# Editing an antibody Fv against a DUF7660 domain-containing protein

Target, a DUF7660 domain-containing protein from Bacillota: MKNEDLFELVNKVEDEDDFLDFINELSEDRIKSLQKKSSEDWENDTIEDFFERAHEWGVASKEGLRYYEKPQNPWKRCAQILYMGKIYE

Starting Fv, with heavy (HC) and light (LC) chains each numbered sequentially: VH: QVQLVQSGAEVKKPGSSVKVSCKASGGSFRLSAISWVRQAPGQGLEYLGYILVVFETTNYNEKFKGRVTITADKSTSTAYMELSSLRSEDTAVYYCARQDLTRRDWDEAELVWGQGTMVTVSS VL: DVVMTQSPLSLPVTLGQPASISCRSSQSLENSNGNALLNWFQQRPGQSPRRLIYKASNRDSGVPDRFSGSGSGTDFTLKISRVEAEDVGVYYCMQTLQRTPTFGQGTKLEIK

Folding the sequences together gives this model.
């Protein structure tokens, strides 16, 4: 696996294949985190918190936000929502 | 607490470029919006633009479109503002400002300022 | 762009007396939720700006209660109930309704 973190991958999502790759990398990053290997920090440590935070940010950002312009590409938008499930406090 | 430390003063010639750094400590750099604001001597405040770090998206004041580039380096927790094709009227103190992105109203989010960087453009 | 107009531009005040600064916008600053996206900043001599008020009337953390903001639509006011020596500086209003914020010209508060 390349030394490329999820931060960079979420921004590269453009189509369905990219999105599926992103989900796979998100899953592997969680496994590494649970094994205390090299991974990005997780702010949400249960499935319930992950989906709650992803949903909460997704709703809050649905019409855009002051600093956030919602992408036209739905695959990128979905990847962003899932990434926020990991890092949104 | 969150702190922003900017690079030192610069003296530049017309037609050149300047790149000002803004290093963040404390808080989550990824969940930051970093704005840049300038102030010419004896003048008011002028907004240049921002970067939303997590998604690396930017927005620039139309007045500066084409001359301003804002970037972020996550590995060093540092934002940069580069202004090209400098003119004497670009002489100003340049500030960075950070808002932490929370679940709450984004306008309420804490706003922290850097100390400012004087950029002087003269022949 | 939304134009922000402050008055007065220069405000000499006697210590202990109230001060009032007006800010007018070229269009309504209310968002779809009914919140006015108007901020007030203080810049003391030689210092970085500091936010005092957000959403027209909410004091930022650590801001003394002698500062208050009011207004809606296009007309906004910052009041200082009792001016202290540390209040010397320039005050700016700023709108965040548009993606590119804009500032008023500033009001210089001085002790006379």
């Amino acid at each position: 696996m390349k030394n490329e973190d999820l931060f960079e991958l979420v921004n590269k999502v453009e189509d369905e294949d990219d999105f599926l790759d992103f989900i796979n990398e998100l899953s592997e990053d969680r496994i590494k985190s649970l094994q205390k290997k090299s991974s990005e920090d997780w702010e949400n440590d249960t499935i319930e918190d992950f989906f709650e935070r992803a949903h909460e940010w997704g709703v809050a950002s649905k019409e855009g936000l002051r600093y956030y312009e919602k992408p036209q590409n739905p695959w990128k938008r979905c990847a962003q929502i899932l990434y926020m499930g990991k890092i949104y406090e | 607490q969150v702190q922003l430390v900017q690079s030192g003063a610069e003296v530049k010639k017309p037609g050149s470029s300047v790149k000002v750094s803004c290093k963040a400590s404390g808080g989550s750099f990824r969940l930051s919006a970093i704005s840049w604001v300038r102030q010419a001597p004896g003048q008011g405040l002028e907004y240049l633009g921002y970067i939303l770090v997590v998604f690396e998206t930017t927005n620039y004041n139309e007045k500066f479109k084409g001359r301003v580039t804002i970037t972020a380096d996550k590995s060093t927790s540092t934002a940069y503002m580069e202004l090209s094709s400098l003119r004497s009227e670009d002489t100003a103190v340049y500030y960075c400002a950070r808002q932490d992105l929370t679940r709450r109203d984004w306008d309420e989010a804490e706003l922290v300022w850097g100390q400012g960087t004087m950029v002087t453009v003269s022949s | 762009d939304v134009v922000m107009t402050q008055s007065p531009l220069s405000l000499p005040v006697t210590l202990g007396q109230p001060a009032s600064i007006s800010c007018r916008s070229s269009q309504s600053l209310e968002n779809s939720n009914g919140n006015a996206l108007l901020n007030w900043f203080q810049q003391r001599p030689g210092q970085s700006p500091r936010r005092l008020i957000y959403k027209a009337s909410n004091r930022d953390s650590g801001v003394p209660d002698r500062f208050s903001g009011s207004g809606s639509g296009t007309d906004f006011t910052l009041k200082i109930s009792r001016v202290e020596a540390e209040d010397v500086g320039v005050y700016y209003c700023m709108q965040t309704l548009q993606r590119t914020p804009t500032f008023g010209q500033g009001t210089k508060l001085e002790i006379k």

All structures and binding outcomes here are computed, not measured.

## Trial 1: HC T57M and LC N35D

HC T57 in CDR-H2 only grazes target Y67, and LC N35 in CDR-L1 has no stable contact. With these edits, predicted binding rises over the starting design, and the variant becomes the reference, on which further edits are made.

HC M57 rests against target Y68 and E69, while LC D35 stays uninvolved. The longer nonpolar side chain probably helps, though a new salt bridge from HC D107 to target R66 may contribute.

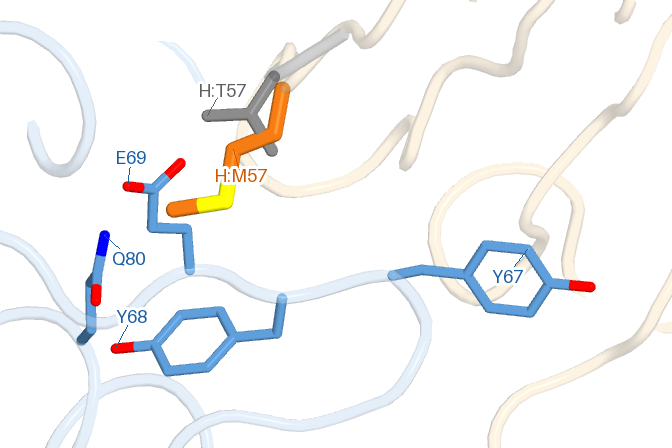
HC T57M near target Y67, Y68 and E69, with the old side chain gray, the new one orange and target residues blue. Dashes in these pictures mark polar contacts in a single prediction; the text goes by what most predictions agree on, which may be fewer bonds.

## Trial 2: HC Y50L and LC R99D

HC Y50 in CDR-H2 lies against target Y67 and hydrogen-bonds to its backbone. LC R99 in CDR-L3 bonds to the backbone of target L65 and R66. Predicted binding moves sharply downward.

HC L50 keeps the packing without the bond, and LC D99 disengages. Neither side chain can donate a hydrogen bond, which plausibly loosens the hold on this target loop.

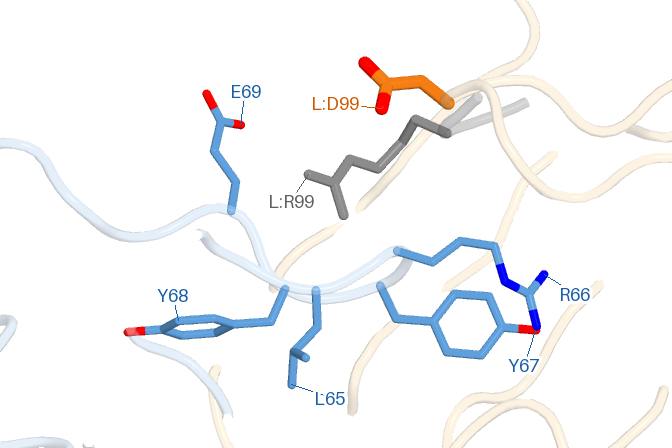
LC R99D beside target L65 through E69.

## Trial 3: HC L31I, Y50Q and R104L, and LC P101Y

HC L31 in CDR-H1 touches target I87, HC Y50 holds target Y67, and the backbone of HC R104 in CDR-H3 bonds to target Y88. LC P101 in CDR-L3 brushes target R66. The modelled variant looks like a worse binder than the reference.

HC I31 and L104 preserve their predecessors' contacts, but HC Q50 loses the backbone bond, making it the likeliest cause.

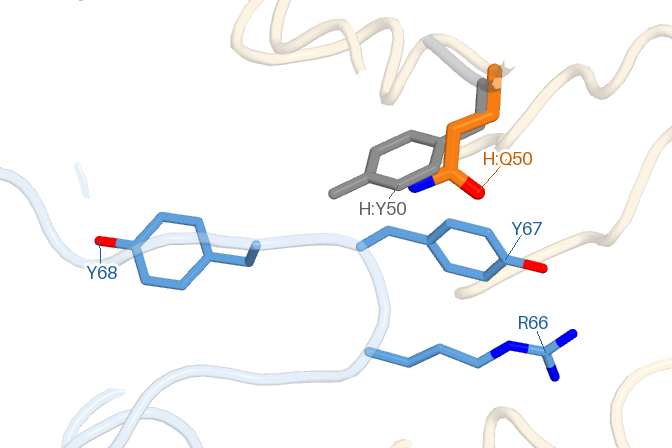
HC Y50Q beside target R66, Y67 and Y68.

## Trial 4: HC F55N and W106L

HC F55 in CDR-H2 nestles among target V10, W57, Y68, Q80 and M84, and HC W106 in CDR-H3 meets target L65. Relative to the reference, the edits make the predicted interaction much weaker.

No reliable bound arrangement emerges, so new contacts cannot be assigned. Removing both aromatic side chains probably sacrifices much hydrophobic burial.

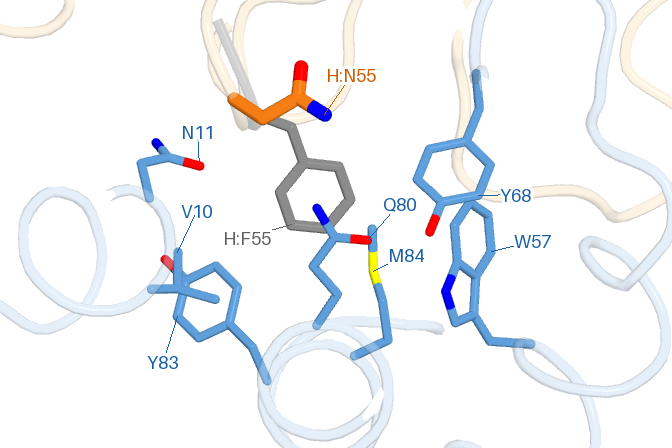
HC F55N, overlaid on the reference pose, among target V10, W57, Y68, Q80 and M84.

## Trial 5: HC M57N, Q99E and R104K, and LC P101A

HC M57 covers target Y68 and E69, HC Q99 in CDR-H3 hydrogen-bonds to target R66 and Y67, and HC R104 bonds to target Y88. LC P101 is peripheral. Predicted binding stays about level, and the reference is unchanged.

HC N57 bonds to the backbone of target E69, and HC E99 still holds target Y67. These contacts may offset losses such as the HC D107 salt bridge.

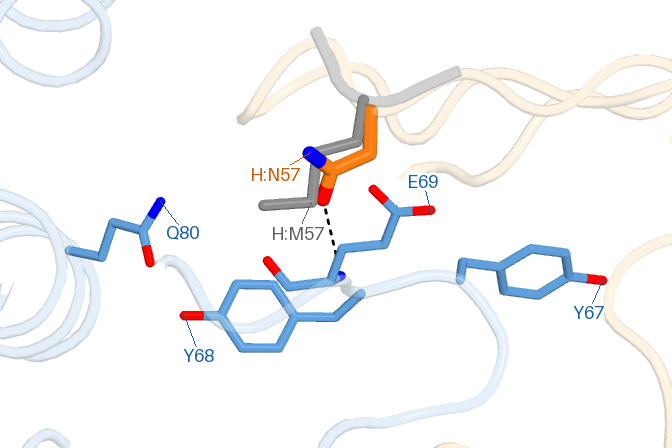
HC M57N beside target Y68 and E69.

## Trial 6: HC L31I and L52I

HC L31 contacts target I87, and HC L52 in CDR-H2 sits against target Y67 and Y68. The direction of predicted binding is steeply downward.

The variant cannot be placed on the target with confidence. Isoleucine branches closer to the backbone than leucine, so shape may matter here even when size and hydrophobicity are conserved.

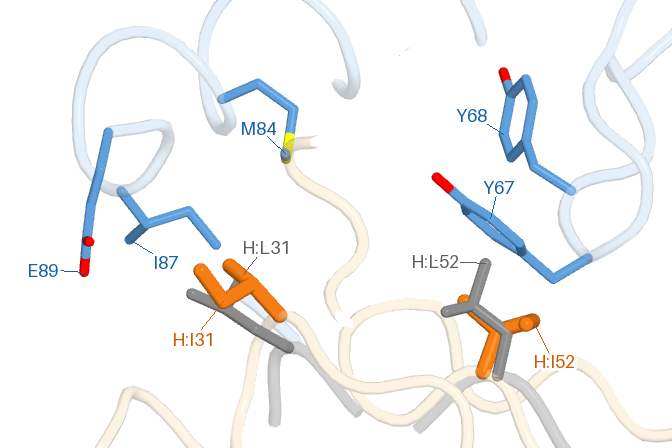
HC L31I and L52I with target Y67, Y68, M84 and I87.

## Trial 7: HC R104H, and LC Q98E, T100Q and P101A

HC R104 bonds through its backbone to target Y88. In CDR-L3, LC Q98 and T100 lack stable contacts, and LC P101 skims target R66. The variant looks like a better binder in the prediction and becomes the reference.

The new residues hardly touch the target, so their contacts do not explain the gain. The loops may settle differently, since HC L101 now reaches target W57 and the backbone of LC R99 bonds to target R66.

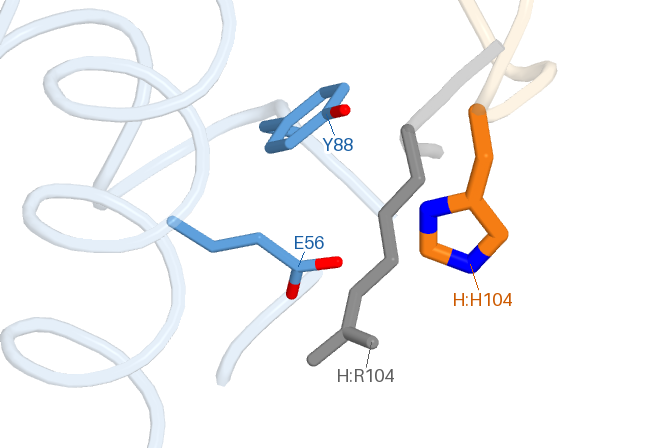
HC R104H near target E56 and Y88.

## Trial 8: HC Y50E and LC R99G

HC Y50 bonds to the target backbone at Y67, and LC R99 does so at target L65 and Y68. The edits make the computed interaction far weaker than that of the reference.

HC E50 forms a salt bridge with target R66, but the backbone bonds vanish and LC G99 loses contact. The charge pair apparently cannot replace them.

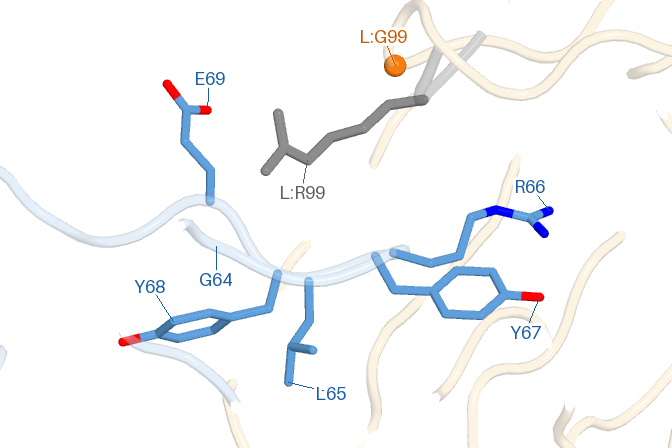
LC R99G beside target G64 through E69.

## Trial 9: HC S32E and M57E

HC S32 in CDR-H1 has no lasting contact, while HC M57 leans on target Y68 and E69. With glutamate at both positions, predicted binding drops greatly.

HC E32 remains unengaged. HC E57 keeps the packing and bonds to the backbone of target E69, but brings a negative charge close to that acidic residue. Repulsion is a plausible cause, alongside loss of the HC Y50 backbone bond.

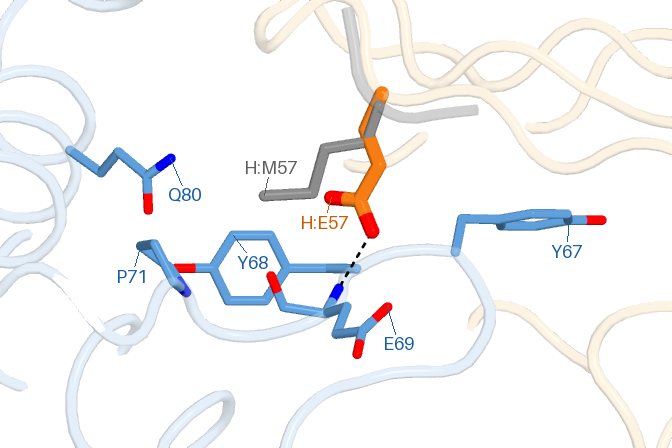
HC M57E near target Y68, E69 and P71.

## Trial 10: HC E56L and L111D

HC E56 in CDR-H2 lies against target F7, and HC L111 in CDR-H3 makes no consistent contact. Predicted binding moves upward, and this variant becomes the reference.

HC L56 also meets target F7, and leucine should suit an aromatic ring better than a carboxylate does. HC D111 stays off the target but may influence CDR-H3, whose contacts shift: HC Q99, for example, gains a bond to target R66.

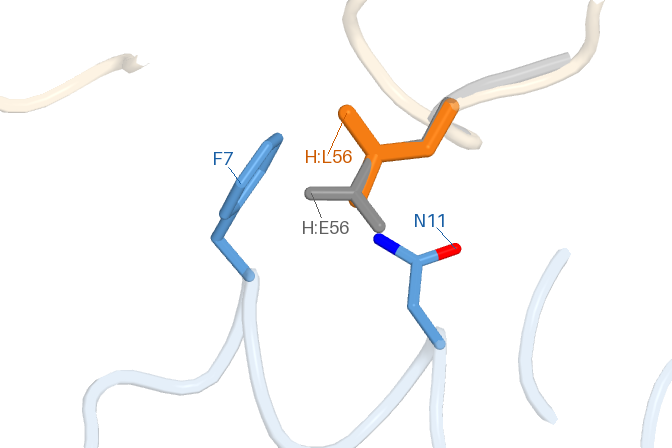
HC E56L beside target F7 and N11.

## Trial 11: HC W106L and D107G

HC W106 now packs against target L65 and M84 and hydrogen-bonds to target Y88, while HC D107 grazes target R66. The modelled variant looks like a poorer binder than the reference.

HC L106 only brushes target Y88, HC G107 makes no stable contact, and HC Q99 loses its hydrogen bonds. Leucine lacks tryptophan's reach and ring NH, and glycine may slacken the loop.

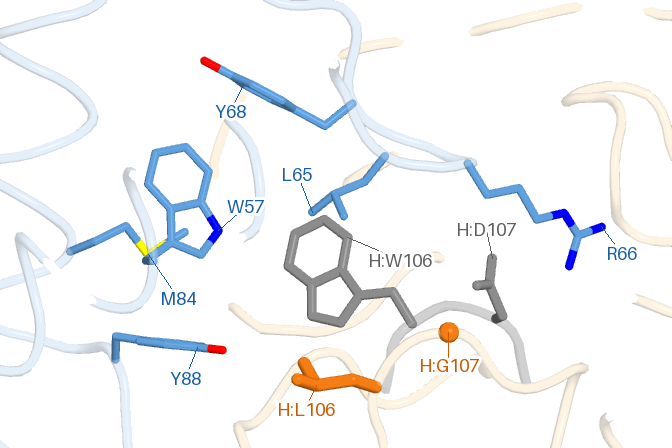
HC W106L and D107G with target L65, R66, M84 and Y88.

## Trial 12: HC F55V and W106M

HC F55 contacts target W57, Y68, Q80 and M84, and HC W106 spans target L65, M84 and Y88. Relative to the reference, the edits greatly weaken the expected interaction.

HC V55 retains only target Y68 and Q80, and HC M106 only target L65. Both replacements are hydrophobic, which suggests that this surface also needs the breadth of aromatic rings.

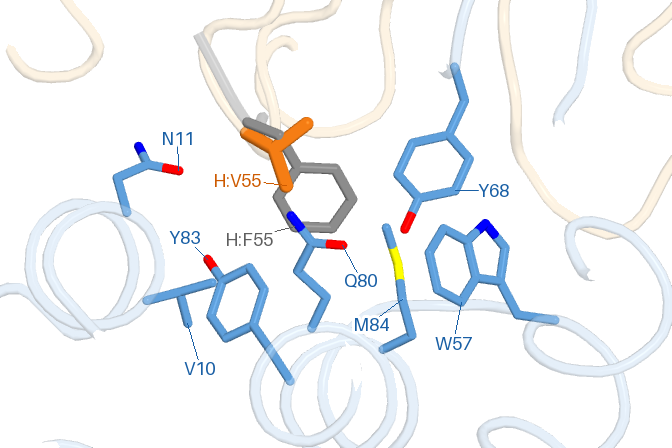
HC F55V among target W57, Y68, Q80 and M84.

## Trial 13: HC R30M, A33I and L52I, and LC R99K

In CDR-H1, HC R30 lies along target F7, Y83 and I87, hydrogen-bonding to the tyrosine. HC A33 and L52 touch target Y67, and LC R99 bonds to the neighbouring target backbone. Predicted binding falls steeply.

Both isoleucines keep their packing, but HC M30 loses target I87 and the hydrogen bond. LC K99 trades its backbone bonds for a salt bridge with target E69, so positive charge alone may not replace arginine's branched donor group.

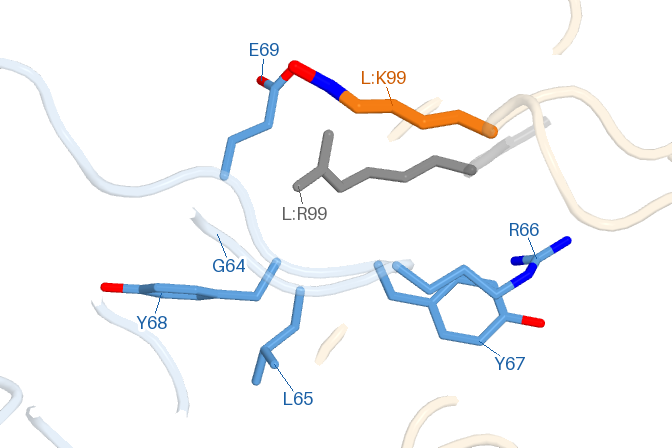
LC R99K beside target L65, Y68 and E69.

## Trial 14: HC R30S, L31G, A33L and A109V

HC R30 and L31 together cover target F7, Y83, M84 and I87. HC A33 meets target Y67, and HC A109 in CDR-H3 skims target R66. The predicted shift in binding is strongly downward.

HC S30 bonds to target E40 instead, and HC G31 scarcely reaches target I87, so lost nonpolar packing is a likely cost. HC L33 may also crowd target Y67, which loses its bonds to HC Y50 and Q99.

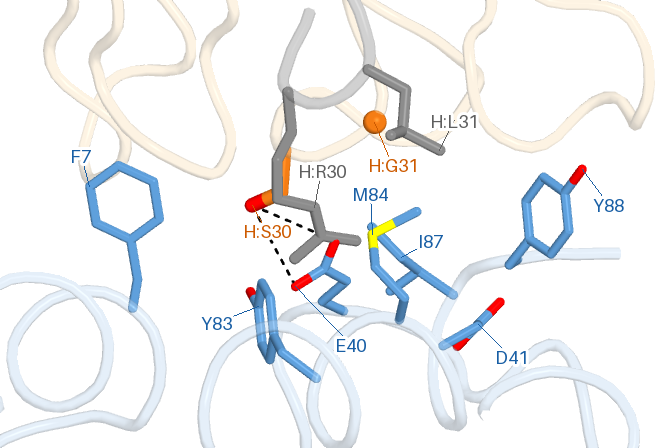
HC R30S and L31G with target F7, E40, Y83, M84 and I87.

## Trial 15: HC Q99E and A109G

HC Q99 hydrogen-bonds to target R66 and Y67, while HC A109 sits at the edge of target R66. The modelled variant looks neither better nor worse than the reference and is not carried forward.

HC E99 keeps its hold on target Y67 and forms a salt bridge with target R66. The cost of stripping water from the charges may cancel their attraction.

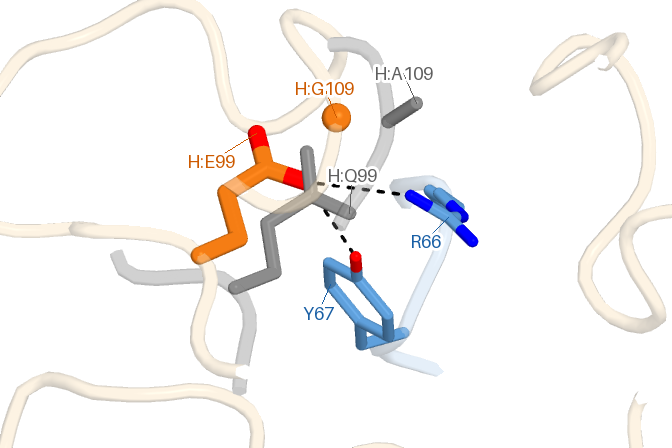
HC Q99E and A109G beside target R66 and Y67.

## Trial 16: HC L52Y and H104Y

HC L52 adjoins target Y67 and Y68. In this reference, HC H104 rests on target Y88 and hydrogen-bonds to target E56 and the backbone of target E89. The edits make the predicted interaction weaker.

HC Y104 packs against target A60 and Y88 and bonds to the latter through its backbone, but loses histidine's bonds. HC Y52 keeps its partners, though its bulk may explain why HC Y50 loses its backbone bond.

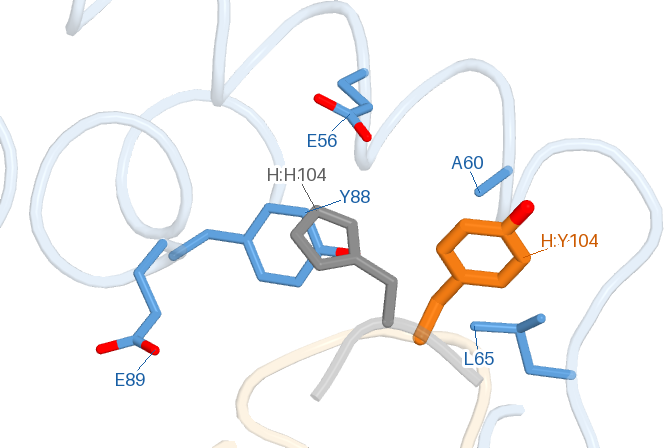
HC H104Y near target E56, A60, Y88 and E89.

## Trial 17: HC S35N and T102K

HC S35 in CDR-H1 lightly touches target Y67, as HC T102 in CDR-H3 does target Y88 and E89. Predicted binding stays roughly level, and the reference stands.

HC N35 bonds to target Y67, and HC K102 forms salt bridges with target E43 and E89. Packing lost by HC H104 and W106 may offset these gains.

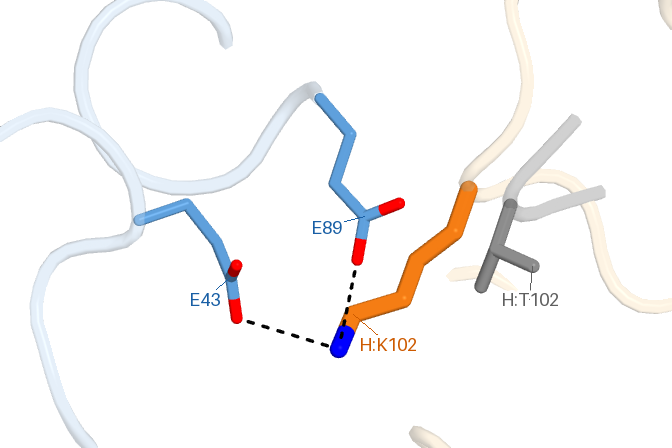
HC T102K with target E43 and E89.

## The combined edits

The best design comes from trial 10 and is predicted to bind far better than the start. It carries HC E56L, T57M, R104H and L111D, with LC N35D, Q98E, T100Q and P101A.

Final sequence: VH: QVQLVQSGAEVKKPGSSVKVSCKASGGSFRLSAISWVRQAPGQGLEYLGYILVVFLMTNYNEKFKGRVTITADKSTSTAYMELSSLRSEDTAVYYCARQDLTRHDWDEAEDVWGQGTMVTVSS VL: DVVMTQSPLSLPVTLGQPASISCRSSQSLENSNGDALLNWFQQRPGQSPRRLIYKASNRDSGVPDRFSGSGSGTDFTLKISRVEAEDVGVYYCMQTLERQATFGQGTKLEIK

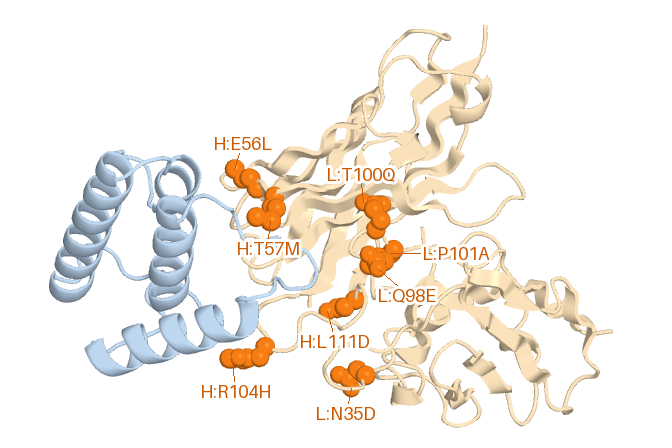
The final complex, with the target pale blue, the binder pale orange and side chains changed from the start as orange spheres.

## What this target wants from a binder

Because every trial combines edits, preferences at single positions are inferences. Against the target's helices, the predictions favor well-fitted nonpolar surface: large aromatics at HC 55 and 106 around target M84, leucine at HC 31 near target I87, and leucine at HC 56 on target F7. Arginine at HC 30 and histidine at HC 104 supply both packing and hydrogen bonds.

Along the target loop from L65 to E69, they favor side chains that donate hydrogen bonds to its backbone, namely tyrosine at HC 50 and arginine at LC 99. These are supported by a small residue at HC 33, leucine at HC 52 and an uncharged residue such as methionine at HC 57. HC 99 accepts glutamine or glutamate.

The predictions disfavor shrinking the aromatics, reshaping the leucines at HC 31 and 52, and placing an acid beside target E69. They also disfavor trading backbone hydrogen bonds for salt bridges.